# Substitutions in a minibinder against a cyanobacterial RNA-binding protein

The target was an RNA-binding protein from Cyanophyceae, or possibly one domain of it.

Target sequence: MNETHAERGQQWLTELLHLAGFQSSVSVNPDPSFAEDSDWLTIADSDLSSEQIQILLGDRGEVLDSIQYLANTTLNIGLEADHQGAYTVDLAGYRAERYEELKQIAEKAVERVRASGEEVELESLSSAERRQVHTLLKEYSDLETTSRGQEPNRRLVVRPLVDSE

Starting binder sequence: MDDYVKRVVEEADKVEKKPSNNPLVKVLLEIILKLLKKIDKVPEEERKEIAQDMEKLIDKIEEILEKEQ

Predicted complex (target, then binder):
Amino acid sequence: MNETHAERGQQWLTELLHLAGFQSSVSVNPDPSFAEDSDWLTIADSDLSSEQIQILLGDRGEVLDSIQYLANTTLNIGLEADHQGAYTVDLAGYRAERYEELKQIAEKAVERVRASGEEVELESLSSAERRQVHTLLKEYSDLETTSRGQEPNRRLVVRPLVDSE
Amino acid sequence: MDDYVKRVVEEADKVEKKPSNNPLVKVLLEIILKLLKKIDKVPEEERKEIAQDMEKLIDKIEEILEKEQ
């Protein structure tokens, strides 16, 4: 009997949480429409205090992102390419809530660029968040985005698309 | 490259030995150390990037420990 990719991730994350002293279960959820091609592992928060949730999230989700990175790195070692997969680790609706925040940031940037005709720089976004905003902004044919600078000061720039005719 | 991975392992081990009231930090460092022990199962061309990513994670964990203290 072969364990699914999702079941391996669920078991791995459950063990991590228990070893770290958290009384929580992990569920496998349907992939939401804004996320593609990953197994969604949700840490149940009903038995977690607000302090425990903050510990698992960290500032701006950086602890949760670290757990997710370790799952993706550890669980894919030695697997054939067609057996590899991606995991998304979520807690307390953090990923969906952050995505809505990024949508608002993107929409405000569009408004500012269209109103002023000048570029707008978006700071304090992670590499993954810059990619999400870039994707969101592809819908606007009158705008372009690019990244400027180097980590940790790399930022996304939104500006009017200058077409050559 | 083996020398770089050994340095990252030593850094993780040093940070792991620091006092901490946060058991999550200890578990994450143990996972990092176990992963680095398996680095030879990773294709050679990917080993540097993984070691660099682990070094960044260790630095983040160290920052968390400093906030506790």

Every structure and binding outcome described here was predicted by computation, not measured.

## K60L

Compared with the starting design, the first reference, the K60L mutant showed a gain in predicted affinity. Lys60, on binder helix 3, had only grazed target Ser66, whereas leucine packed against target Glu62 and Val63. The added nonpolar contact probably outweighed any repulsion from binder Glu63, which now lay near target Glu62. This mutant became the reference.

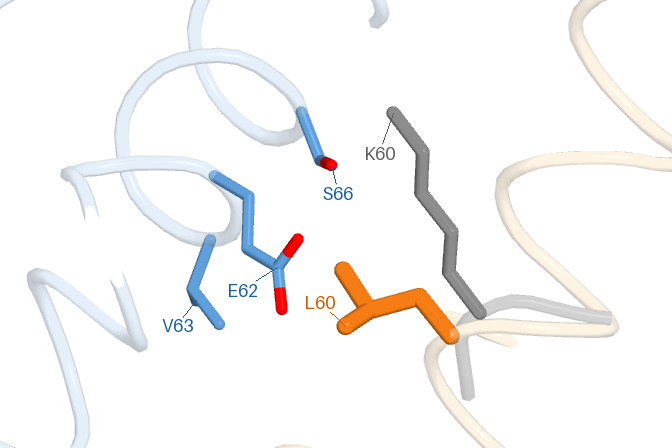
K60L with target Glu62, Val63 and Ser66, showing the old side chain in gray, the new one in orange and target residues in blue. Only one of the repeated predictions is pictured each time, with dashes for its possible hydrogen bonds; the text counts only contacts that most of the models share.

## P23Q

Following P23Q, the binder was predicted to bind far more weakly than the reference. Pro23, on binder helix 2, had rested against target Ala20, and the mutant could not be placed reliably on the target. A flexible, polar glutamine may be a poor replacement for a compact, rigid ring at this small nonpolar contact. Proline was kept.

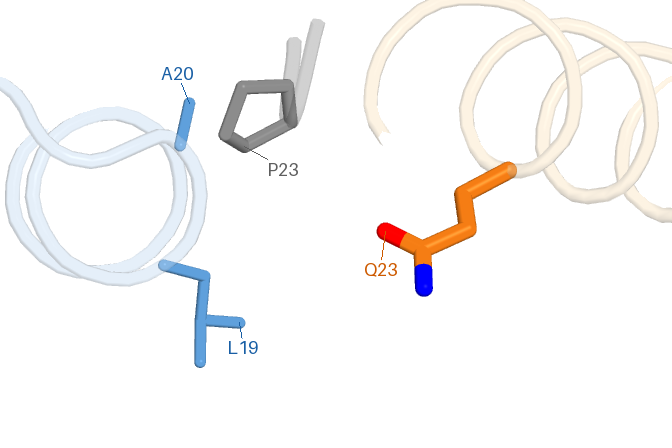
P23Q laid onto the earlier design's pose, beside target Leu19 and Ala20.

## L57H

The computed binding outcome for L57H, set against the reference, was a gain. Leu57, on binder helix 3, had packed against target Ser66 and Leu70. Histidine lay against target Ser66 and Tyr69 and formed a hydrogen bond to the serine, while binder Leu35 gained contact with target Thr74. A ring able both to pack and to pair with a hydroxyl seemed to suit this partly polar spot. L57H was carried forward.

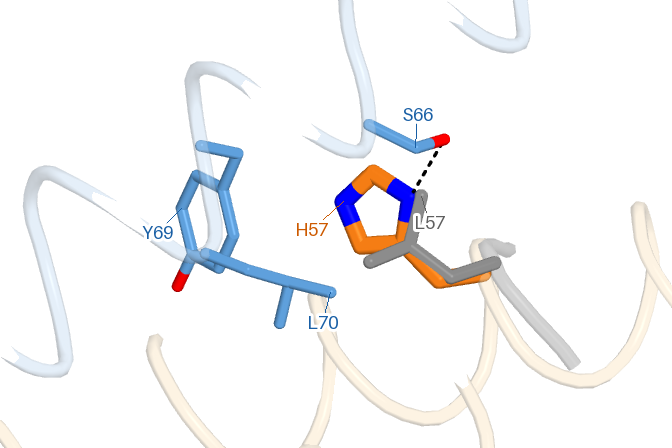
L57H with target Ser66, Tyr69 and Leu70.

## K17A

In the model, K17A left the binder about as sticky toward the target as the reference. Neither lysine nor alanine at this position on binder helix 1 made a lasting target contact. Binder Leu60 lost its contact with target Val63 at no apparent cost. The substitution was not retained.

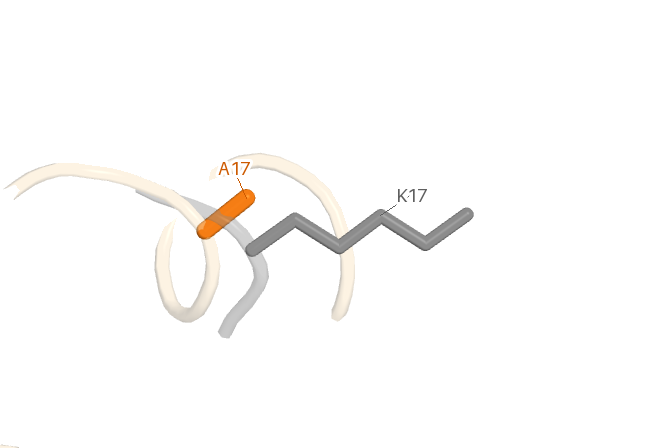
K17A, with no target residue near enough to be drawn.

## D53Y

As a result of D53Y, predicted affinity fell sharply. Asp53, on binder helix 3, had both packed against target Tyr69 and hydrogen-bonded to it. Tyrosine kept the packing without the bond, but it also removed a negative charge and added bulk, so the cause could not be singled out. The reference was unchanged.

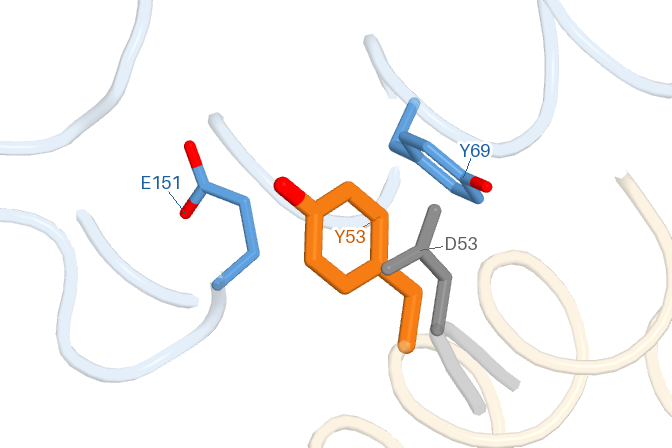
D53Y with target Tyr69 and Glu151.

## D53S

The model estimated that D53S greatly diminished binding. Serine preserved both the packing and the hydrogen bond with target Tyr69, so that bond alone was not enough. Elsewhere, binder Lys38 lost contact with target Ile77, and binder Leu60 with target Val63. Both replacements of Asp53 removed its carboxylate, suggesting that its charge or shape mattered, though the contacts did not show how. Aspartate stayed.

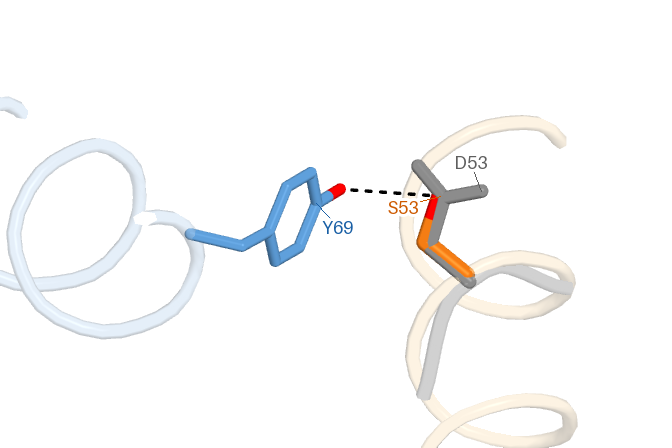
D53S with target Tyr69.

## L28M

In comparison to the reference, the binder carrying L28M gained predicted affinity. Leu28, on binder helix 2, had only brushed target Leu16, Ile67 and Leu70, whereas methionine settled against Ile67 and Leu70. Its longer, unbranched side chain probably reached this hydrophobic surface more easily. L28M joined K60L and L57H in the reference.

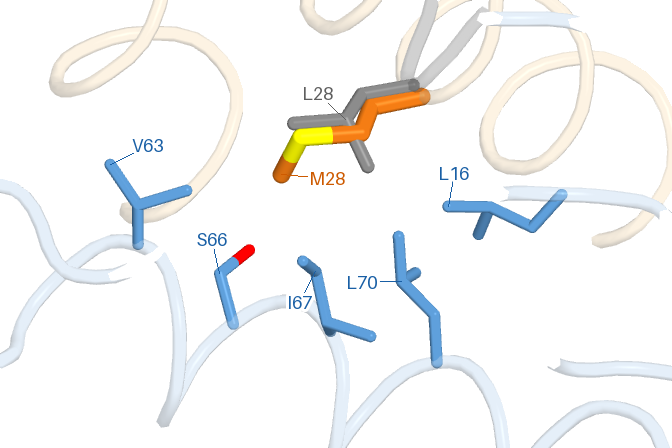
L28M with target Leu16, Val63, Ser66, Ile67 and Leu70.

## M28Q

Following M28Q, the binder was expected to bind much more weakly. Binder Met28 had packed against target Ile67 and Leu70, but with glutamine no dependable bound arrangement emerged. The two side chains are similar in size, which pointed to the cost of burying a polar amide against nonpolar residues. Methionine was kept.

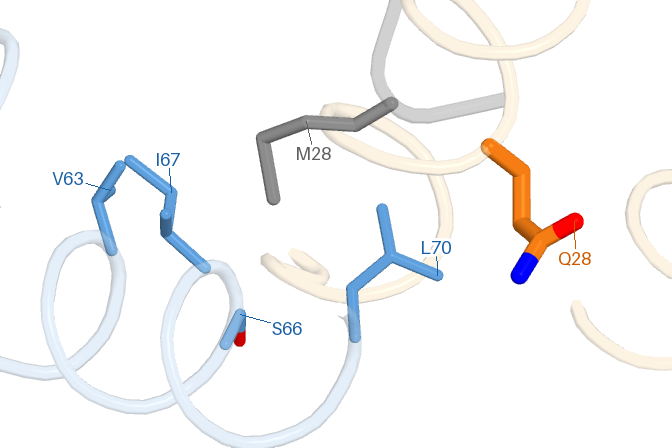
M28Q with target Val63, Ser66, Ile67 and Leu70.

## K38R

The predicted outcome for K38R, relative to the reference, was a wash. Lysine and arginine at this position on binder helix 2 both leaned on target Ile77, presumably through the aliphatic stretch that they share. The reference kept lysine.

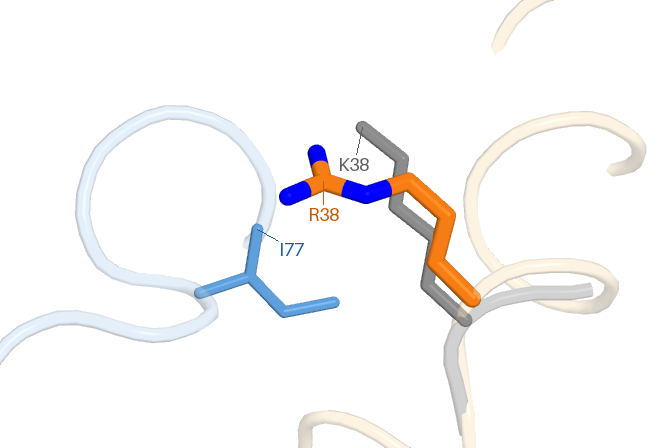
K38R with target Ile77.

## K14R

K14R rendered the modelled binder neither noticeably more nor less sticky toward the target. The substitution conserved a positive charge on binder helix 1, where neither side chain touched the target consistently. It was not carried forward.

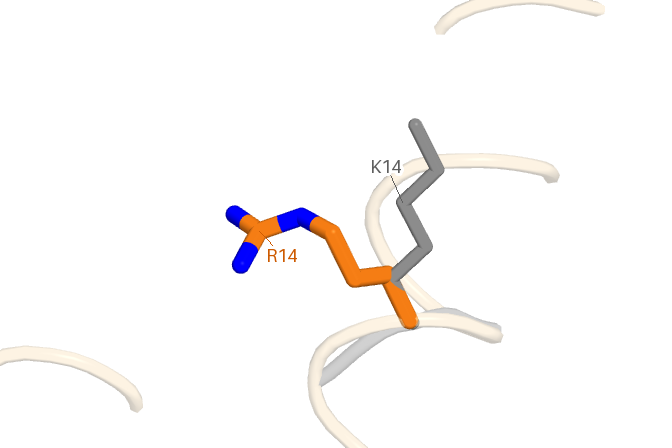
K14R, with no target residue within drawing range.

## H57F

As a result of H57F, computed affinity decreased steeply. Phenylalanine packed against target Ser66, Tyr69 and Leu70 but could not replace the hydrogen bond from binder His57 to target Ser66. Binder Leu24, Met28 and Leu35 also lost contact with target Ile55, Ile67 and Thr74, respectively. The larger ring may therefore have both removed a polar anchor and disturbed the seating of helix 2. Histidine stayed.

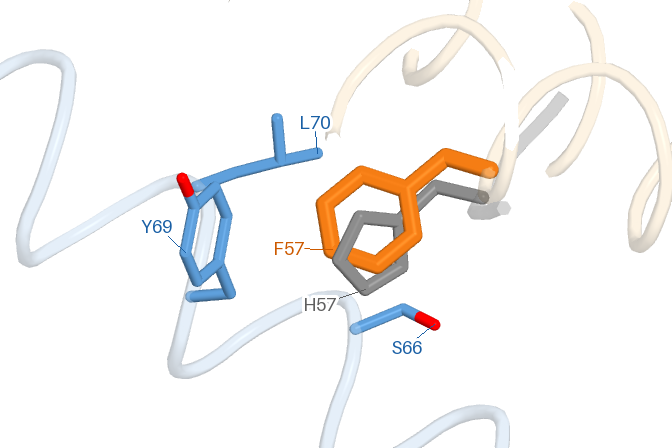
H57F with target Ser66, Tyr69 and Leu70.

## L35F

The model estimated that L35F left binding essentially unchanged. Leu35, on binder helix 2, had contacted target Thr73 and Thr74, and phenylalanine reached Ile77 as well. Binder Val27 also picked up target Leu16, and binder Lys41 met target Ile77. The site appeared to have room for a larger side chain, but the extra contacts brought no evident benefit. Leucine was retained.

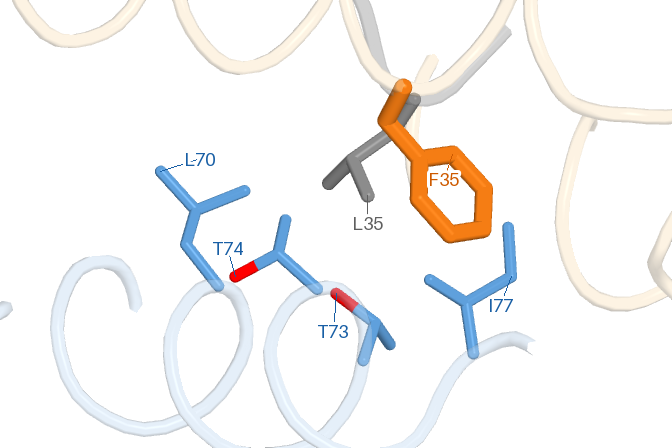
L35F with target Leu70, Thr73, Thr74 and Ile77.

## M28R

Compared with the reference, the M28R mutant showed a large loss of predicted affinity. Binder Met28 had nestled against target Ile67 and Leu70, while the arginine mutant had no trustworthy position on the target. A long, charged side chain was probably hard to accommodate on this hydrophobic patch, in line with the glutamine result. The substitution was dropped.

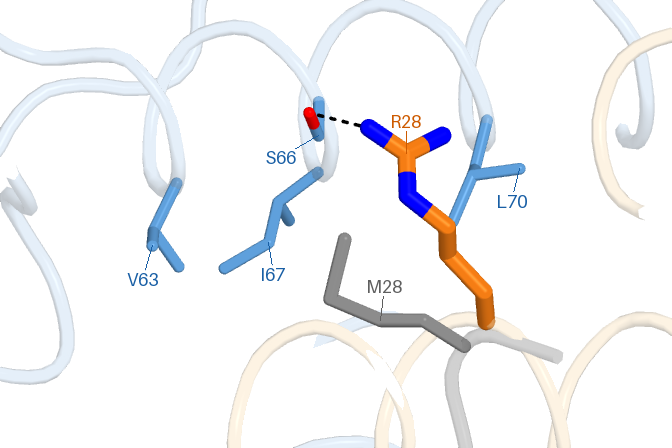
M28R with target Val63, Ser66, Ile67 and Leu70.

## H57Y

Following H57Y, modelled binding was far weaker. Like histidine, tyrosine lay against target Ser66 and Tyr69, but despite its hydroxyl it made no hydrogen bond to the serine. Binder Met54 also lost contact with target Thr73. Together with leucine and phenylalanine, this suggested that the position favored a smaller ring with a suitably placed polar atom. His57 remained in the reference.

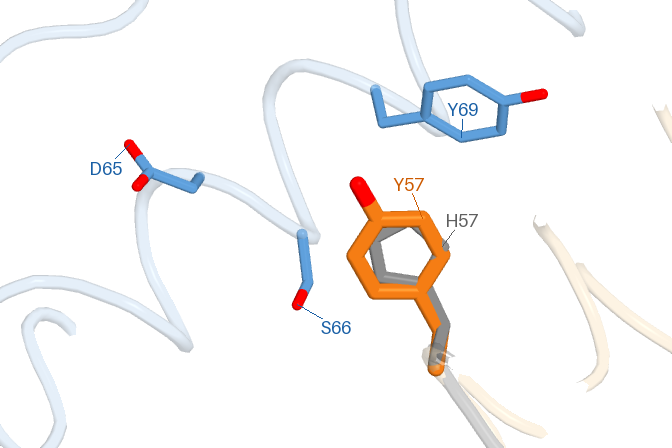
H57Y with target Asp65, Ser66 and Tyr69.

## K67D

With K67D, predicted affinity held roughly level. Lys67, near the end of binder helix 3, had formed a salt bridge with target Asp59, while aspartate made no persistent target contact. The bridge apparently contributed little, as is common for charge pairs exposed to water. The substitution was not adopted.

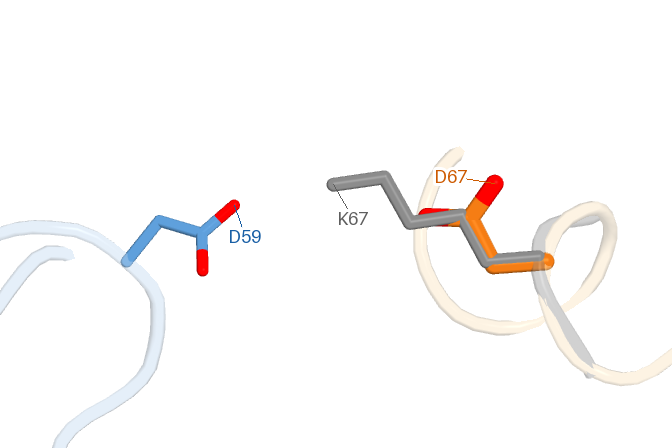
K67D with target Asp59.

## L24G

The model estimated that L24G severely diminished binding. Leu24, on binder helix 2, had packed against target Ala20, Ile55 and Leu56, and without it the binder's placement became uncertain. Glycine removes the hydrophobic side chain and also tends to destabilize helices, and either effect could have contributed. Leucine was kept.

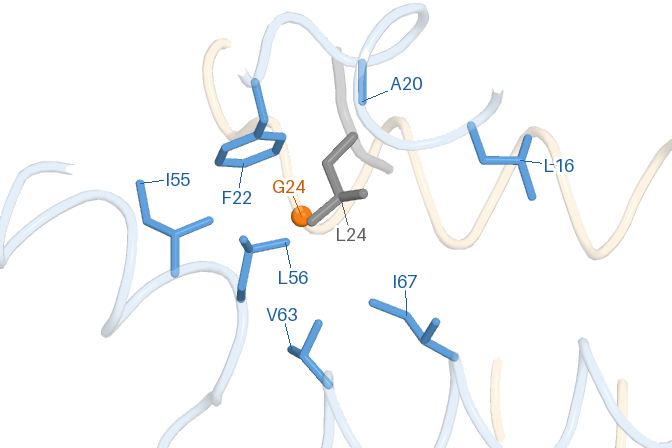
L24G with target Leu16, Ala20, Phe22, Ile55, Leu56, Val63 and Ile67.

## I50W

The computed outcome for I50W, with the reference as the point of comparison, was about even. Ile50, on binder helix 3, had only skimmed target Tyr69, whereas tryptophan packed against target Thr73. Meanwhile, binder Asp53 lost its hydrogen bond to target Tyr69, and binder Met54 lost contact with target Leu70 and Thr73. The new packing may have offset these losses. The substitution was left out.

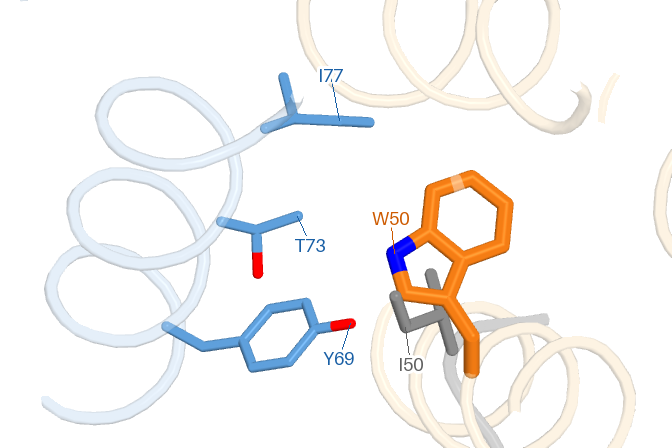
I50W with target Tyr69, Thr73 and Ile77.

## The design carrying L28M, L57H and K60L

The best design overall combined L28M, L57H and K60L. It was predicted to bind far better than the starting design, and its interface was modelled with confidence.

Final binder sequence: MDDYVKRVVEEADKVEKKPSNNPLVKVMLEIILKLLKKIDKVPEEERKEIAQDMEKHIDLIEEILEKEQ

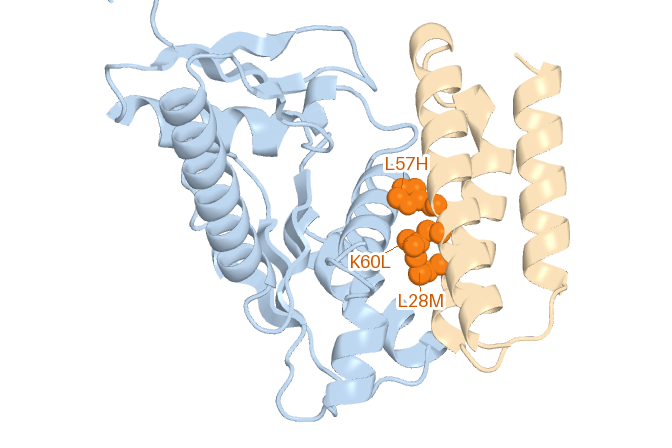
The final complex, with the target in pale blue, the binder in pale orange and the side chains that differ from the start as orange spheres.

## What this target wants from a binder

The predictions favored a hydrophobic face on binder helix 2, with compact Pro23 against target Ala20, Leu24 against target Ala20, Ile55 and Leu56, and a flexible, nonpolar Met28 reaching target Ile67 and Leu70. Binder Val27, Ile31 and Ile32 extended this face but were never substituted, and position 35 accepted either leucine or phenylalanine.

On binder helix 3, the predictions favored mixed chemistry: aspartate at 53 beside target Tyr69, histidine at 57 hydrogen-bonded to target Ser66, and leucine over lysine at 60 against target Glu62. The value of Asp53 seemed to go beyond its hydrogen bond, since D53S kept that bond and fared badly, while I50W lost it with little net effect.

The substitutions to avoid, by these predictions, were glutamine at binder position 23, glycine at 24, polar or charged residues at 28, tyrosine or serine at 53, and larger aromatic rings at 57. Changes at 14 and 17 on helix 1, arginine at 38, added bulk at 35 or 50, and loss of the salt bridge at 67 made little difference to predicted binding.